# Fitting a nanobody to an anti-sigma factor antagonist

The target, an anti-sigma factor antagonist from Bacillales: MLQYSTTQEDSHLTVTFDGDFDIEATELIQDTIKPMLSDYSIVTINLSKVPFVDSSGMGLLIDLVRSMESSATVVRIAEVREEVFEVFELLQLPEILGEGTFV

The starting nanobody: EVQLVESGGGLVQPGGSLRLSCTTSTSLLSFLMIGWYRQAPGKQRELVASINVIGITNYADSMKGRFTISRDNARNTVFLEMNNLTTEDTAVYYCNALKLTRPFKKKDYWGQGTQVTVSS

The two are predicted to dock like this:
């Protein structure tokens, strides 16, 4: 069960996820998280408390980041655990999203 | 349990075309990658094409331009369109799917294979 918390400073929103990114996160991402991001200039998605992401979770994460491409919002992904980042690399996410996306 | 069923193989003349299908018993989105390998007699199994969960495709160099992988998520089916076939494409073609399970273990699933024979 994925949980989240937010912190806000001016037009910068940080969303920190806690738990696994999998299919059970679908409603949270689509119905709660995505709608809130477009109001900010910079969004940081902090994955420091995300120990595992499966294939479905990868899709949700990509959809979340890609959904901001039509807006002026800059999305960053922070504090990805090493083992999770290795899966990102296997899927070529840094190339697809831009390596500057990962901080 | 995960099952992969290939179809569409057969005999075709050089220069011909075939379309292979692989139907899965679970959602295609549950796999990190799914694709096709082939094995000719006396040779090692080799990658032909794959498509990952976010839609990125990969092709072996020798298939580039002749083969196309695609998927239909609604029907849990992955396709390999093979064009301009030569006798060197004769092989058993296998569907392969890669699933990631906790704690980051990779598990491969294989179909039984479908024979493609290119002969005049």
């Amino acid at each position: 069960m994925l949980q989240y918390s937010t912190t806000q400073e001016d037009s910068h929103l940080t969303v920190t996820f806690d738990g696994d990114f999998d299919i059970e996160a679908t409603e949270l991402i689509q119905d709660t998280i995505k709608p809130m991001l477009s109001d900010y200039s910079i969004v940081t998605i902090n994955l420091s408390k995300v120990p595992f992401v499966d294939s479905s979770g990868m899709g949700l994460l990509i959809d979340l980041v890609r959904s901001m491409e039509s807006s002026a919002t800059v999305v960053r992904i922070a504090e990805v655990r090493e083992e999770v980042f290795e899966v990102f690399e296997l899927l070529q996410l840094p190339e697809i999203l831009g390596e500057g996306t990962f901080v | 349990e995960v099952q992969l069923v290939e179809s569409g193989g057969g005999l075709v003349q050089p220069g011909g075309s075939l379309r292979l299908s692989c139907t899965t018993s679970t959602s295609l989105l549950s796999f990190l990658m799914i694709g096709w390998y082939r094995q000719a007699p006396g040779k090692q199994r080799e990658l032909v094409a794959s498509i990952n969960v976010i839609g990125i495709t990969n092709y072996a160099d020798s298939m580039k331009g002749r083969f196309t992988i695609s998927r239909d998520n609604a029907r849990n089916t992955v396709f390999l369109e093979m064009n301009n076939l030569t006798t060197e494409d004769t092989a058993v073609y296998y569907c392969n799917a890669l699933k990631l399970t906790r704690p980051f273990k990779k598990k491969d699933y294989w179909g039984q294979g479908t024979q493609v024979t290119v002969s005049s």

The target's site combines hydrophobic helix residues (I62, V84, V87, L90, L91, I96) with polar S55 and loops bearing F52 and the acidic D20, D22 and D54. Numbering is sequential along each chain, and every mutation is in the nanobody. All structures and binding outcomes here are computed rather than measured. Each step mutates the baseline, the best design so far.

## Hydrophobic contacts across the CDRs

Q: Binder F104, in CDR3, rests against target F52, E83, V84 and V87. True or false: F104→S weakens predicted binding.

A: True. The variant has no reliable pose, but serine is probably too small and polar to cover this patch.

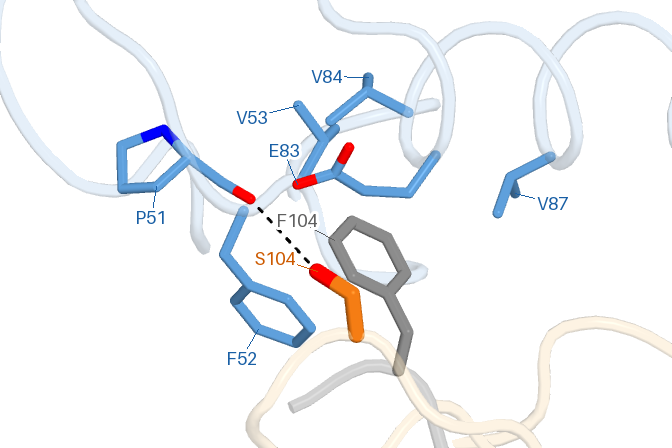
F104→S near target F52, E83, V84 and V87, with the old side chain gray, the new one orange and target residues blue. In every panel, a dashed line is a polar contact in that particular model; only those that persist from model to model count as bonds in the text.

Q: Binder L32, in CDR1, contacts target S55 and L91. Is L32→R predicted to be affinity-enhancing, affinity-reducing or neutral?

A: Strongly affinity-reducing in the prediction, with the binder's placement uncertain. A long, charged side chain likely suits this largely nonpolar spot poorly.

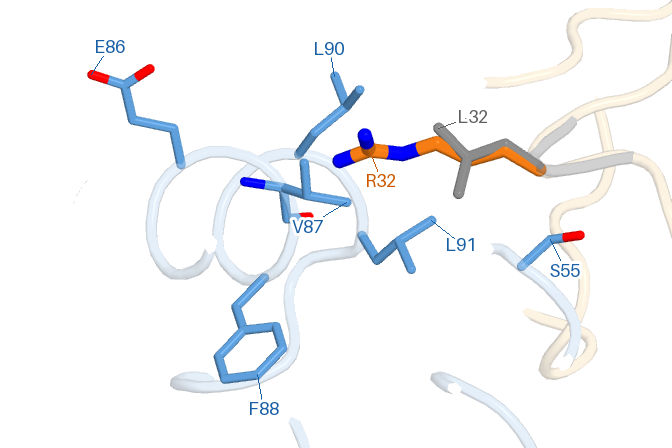
L32→R, laid onto the earlier design's pose, near target S55, V87, L90 and L91.

Q: Binder I56, in CDR2, leans on target I96. What verdict would you give I56→S?

A: Unfavourable; predicted binding goes down. No dependable pose emerges, so lost hydrophobic contact is only a possible cause.

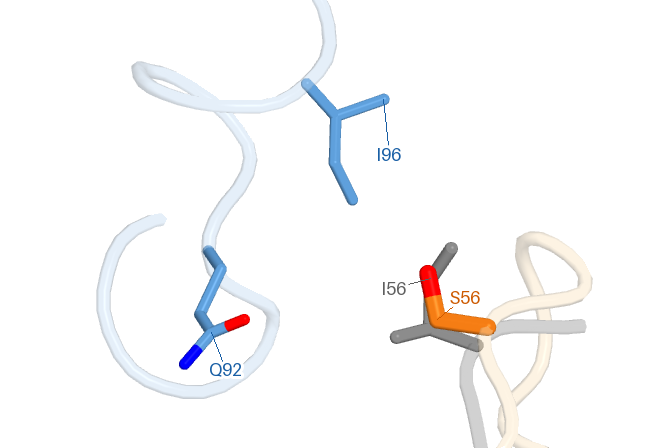
I56→S near target Q92 and I96.

Q: Binder F104 still covers target F52, E83, V84 and V87. Does F104→M help or hurt?

A: It helps predicted binding and enters the baseline. Methionine meets the same residues, and its flexible, nonpolar chain may settle among them better than a rigid ring.

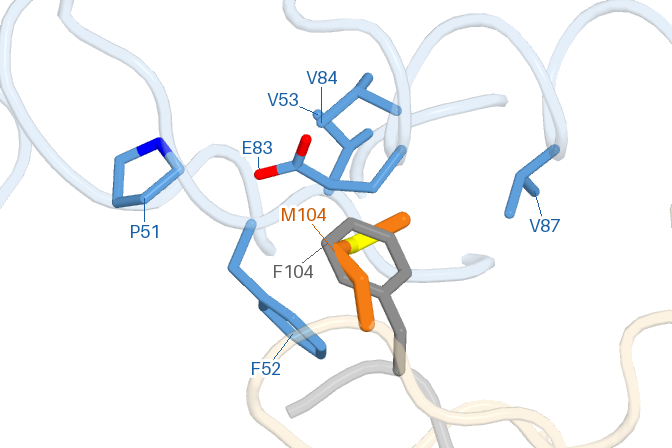
F104→M near target F52, E83, V84 and V87.

## Around target S55, L90 and I96

Q: Binder L29, in CDR1, hydrogen-bonds through its backbone to target S55. True or false: L29→D would boost predicted affinity.

A: False; it stays about level, and L29 remains. Aspartate keeps the bond, which needs no particular side chain.

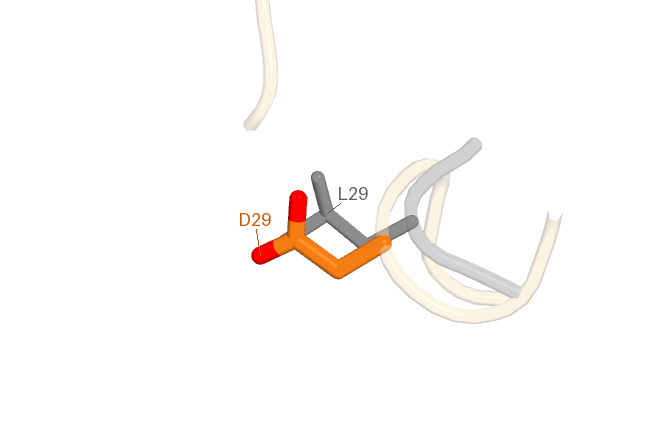
L29→D, with no target residue close enough to be drawn.

Q: Binder L98, in CDR3, grazes target L90. Does L98→E make a weaker binder?

A: Yes, it is predicted to be weaker. Glutamate finds no consistent target contact, although binder L100 gains one with target D54. Charge beside a hydrophobic surface may be costly.

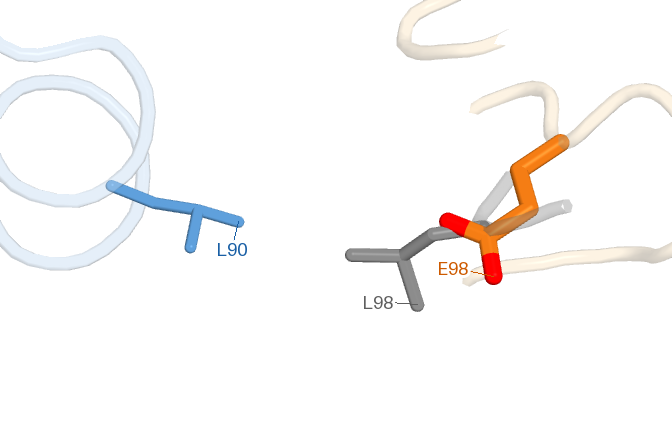
L98→E near target L90.

Q: In the M104 baseline, binder I56 touches target Q92 and I96. True or false: I56→S weakens binding here.

A: False; predicted binding barely shifts, and I56 stays. Serine only brushes target I96, while binder L100 gains contact with target D54. This mutation hurts the starting design, so its cost appears to depend on the rest of the interface.

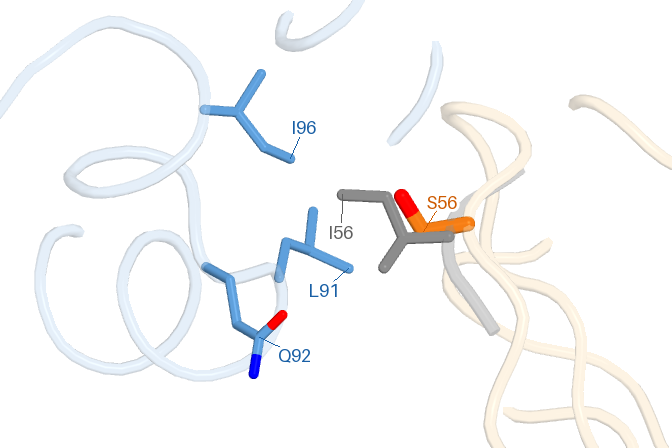
I56→S near target L91, Q92 and I96.

## CDR1 and CDR3

Q: Binder M33 lies against target L90, and binder T101 skims target F52. Classify M33→I/T101→F as affinity-enhancing, affinity-reducing or neutral.

A: Affinity-enhancing, as computed, and both mutations join the baseline. I33 still meets L90, and F101 only skims F52. These contacts do not explain the gain, and neither mutation can take sole credit.

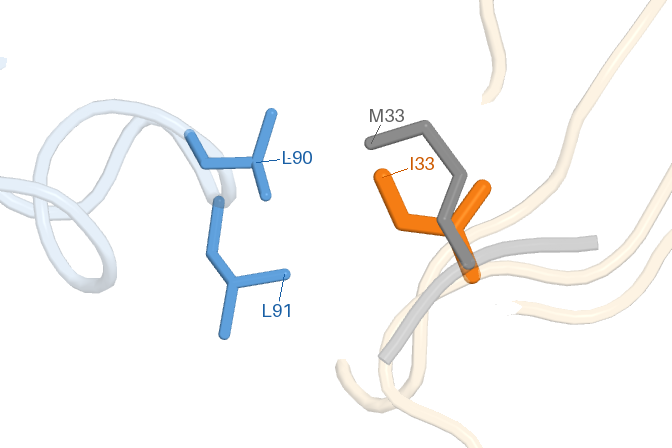
M33→I near target L90 and L91.

Q: Binder L100 sits against target F52 and V87. What is your verdict on L100→N?

A: Favourable; modelled binding goes up, and N100 is kept. Asparagine hydrogen-bonds to the backbone of target V53 and contacts target D54. Its amide probably satisfies a polar group that leucine cannot.

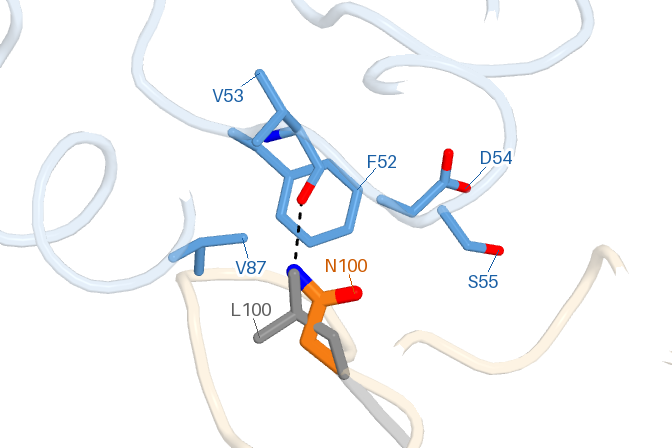
L100→N near target F52, V53, D54 and V87.

Q: Binder F31 makes only glancing contact with target S55. Does F31→I help or hurt?

A: It hurts predicted binding badly, leaving no trustworthy pose. So light a contact cannot explain the loss; the ring may instead support the shape of CDR1.

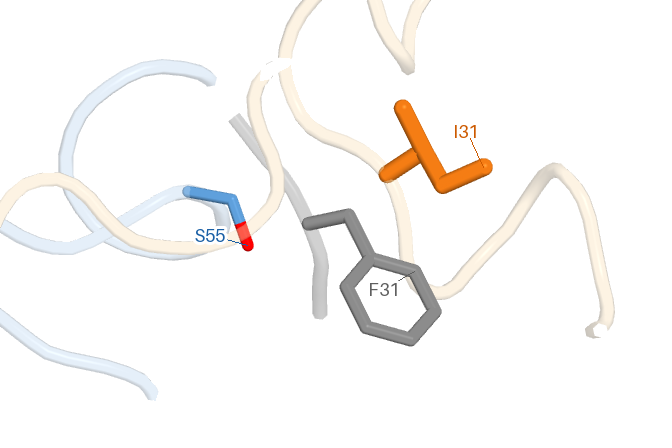
F31→I near target S55.

## The target surface from L90 to I96

Q: Binder I33 now contacts target L90 and L91, while binder I56 meets target I96. True or false: I33→Y/I56→D would boost affinity.

A: False; predicted affinity falls sharply. Y33 retains L90 but loses L91, and D56 still meets I96. Binder N52 also loses its packing and hydrogen bond with target L91. Added bulk, added charge or both could be responsible.

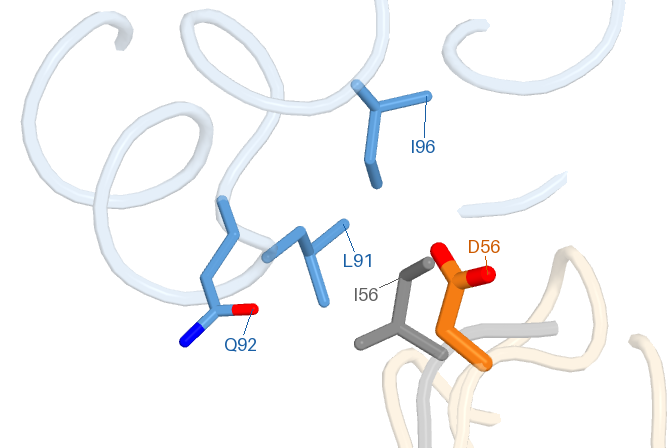
I56→D near target L91, Q92 and I96.

Q: The baseline keeps I33 against target L90 and L91. Does I33→Y alone make a weaker binder?

A: Yes, far weaker in the prediction. Tyrosine holds no stable target contact, although binder R102 gains packing against target D20. The ring is probably too bulky for a space that accepts methionine or isoleucine, and it causes a large loss even without D56.

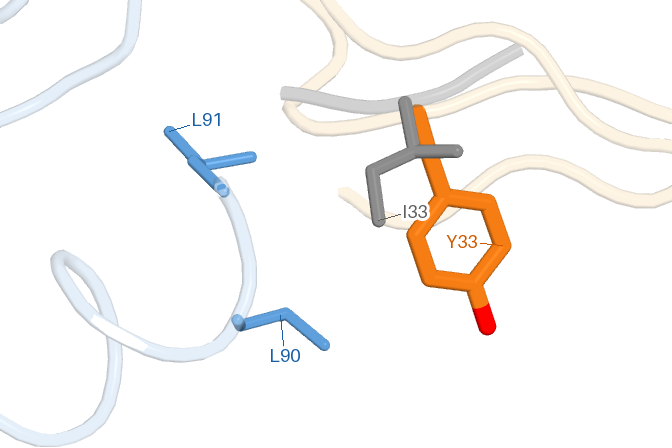
I33→Y near target L90 and L91.

Q: Binder I56 still rests on target I96. True or false: I56→V weakens binding.

A: False; predicted binding strengthens, and V56 enters the baseline. Valine keeps the I96 contact, while binder I54 gains target L91 and L93. A shorter hydrophobic side chain may let CDR2 settle closer.

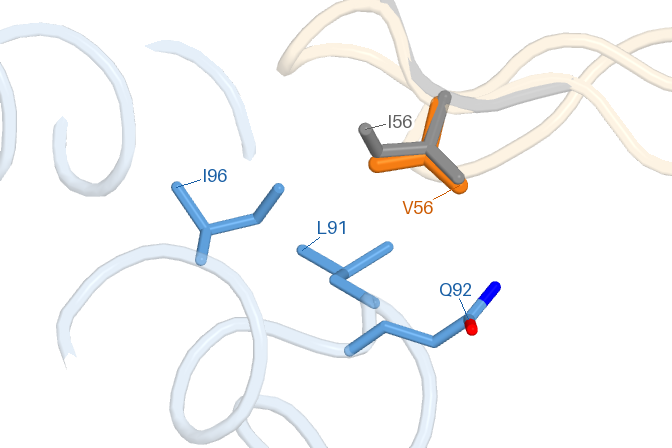
I56→V near target L91, Q92 and I96.

Q: Binder N52, in CDR2, touches target L91 and hydrogen-bonds to its backbone. Is N52→T affinity-enhancing, affinity-reducing or neutral?

A: It is predicted to be affinity-reducing. Threonine touches L91 without the bond, and binder I54 loses target L91 and L93. The longer reach of asparagine likely anchors the loop.

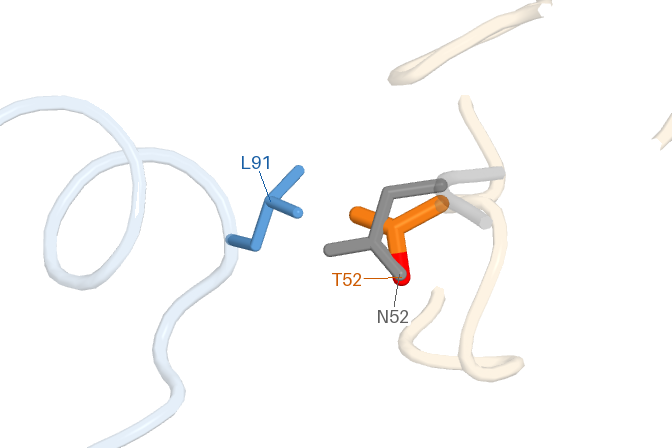
N52→T near target L91.

## The target stretch from F52 to S55

Q: Binder N100 contacts target F52 and D54 and bonds to the backbone of target V53. What verdict would you give the reversal N100→L?

A: Unfavourable; computed binding drops. Leucine meets target F52 and V87 but cannot form that bond. Binder S30 loses its bond to target S55, and binder I54 loses target L91 and L93, suggesting that N100 helps position the whole nanobody.

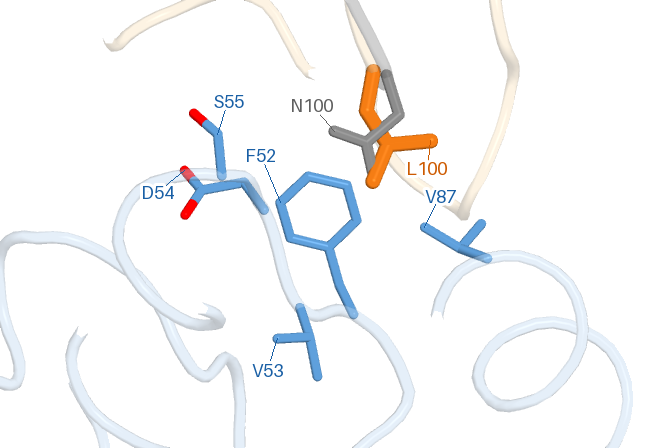
N100→L near target F52, V53, D54 and V87.

Q: Binder F101 only brushes target F52. Does F101→I help or hurt?

A: It hurts predicted binding. Isoleucine brushes F52 too, but binder N100 stops packing against target F52 and D54. The ring may act indirectly, by holding its neighbour in place.

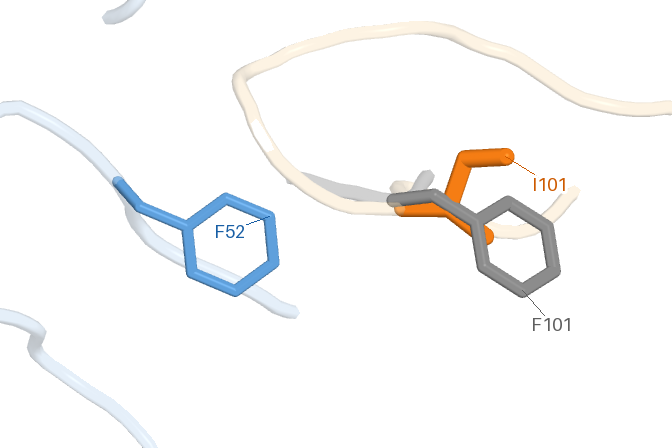
F101→I near target F52.

Q: The backbone of binder S30 hydrogen-bonds to target S55. True or false: S30→N would boost affinity.

A: False; expected affinity stays about level, and S30 remains. The bond survives, probably because it depends on the main chain, as at position 29.

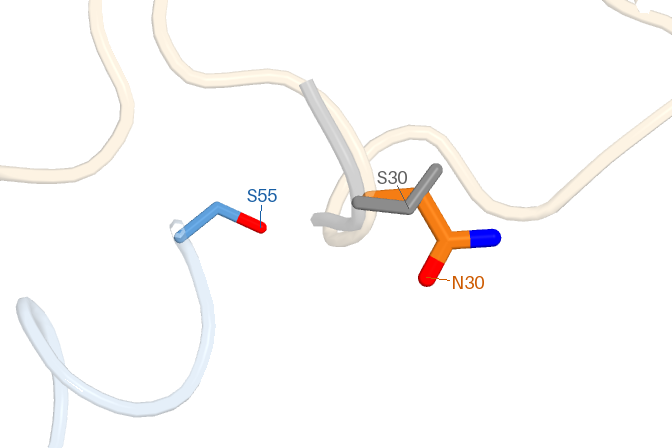
S30→N near target S55.

## The whole interface

The best design carries M33→I/I56→V/L100→N/T101→F/F104→M. It is predicted to bind far better than the start, with a confidently modelled interface.

Its sequence: EVQLVESGGGLVQPGGSLRLSCTTSTSLLSFLIIGWYRQAPGKQRELVASINVIGVTNYADSMKGRFTISRDNARNTVFLEMNNLTTEDTAVYYCNALKNFRPMKKKDYWGQGTQVTVSS

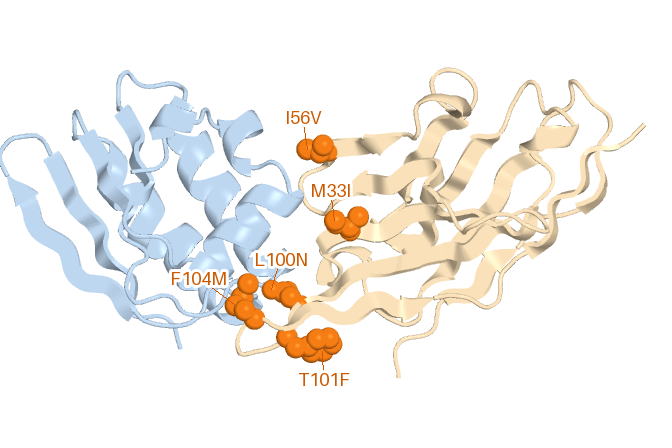
The final complex, with the target pale blue, the binder pale orange and side chains that differ from the start as orange spheres.

The predictions favour medium-sized nonpolar side chains against this target's helices: binder L32 and I33 on target L91, binder I54 on target I62, L91 and L93, binder V56 on target I96, and binder M104 among target F52, V84 and V87.

They also favour amides where the target offers its backbone, with binder N52 bonding to target L91 and binder N100 to target V53. Binder R102 forms salt bridges with target D20 and D22, though no step tests it. Binder positions 29 and 30 bond through their backbones and tolerate the polar replacements tried.

The changes to avoid in the binder, according to the predictions, are arginine at 32, glutamate at 98, tyrosine at 33, serine at 104 and loss of either asparagine. Phenylalanine is also favoured over isoleucine at 31 and 101, even though both rings hardly touch the target.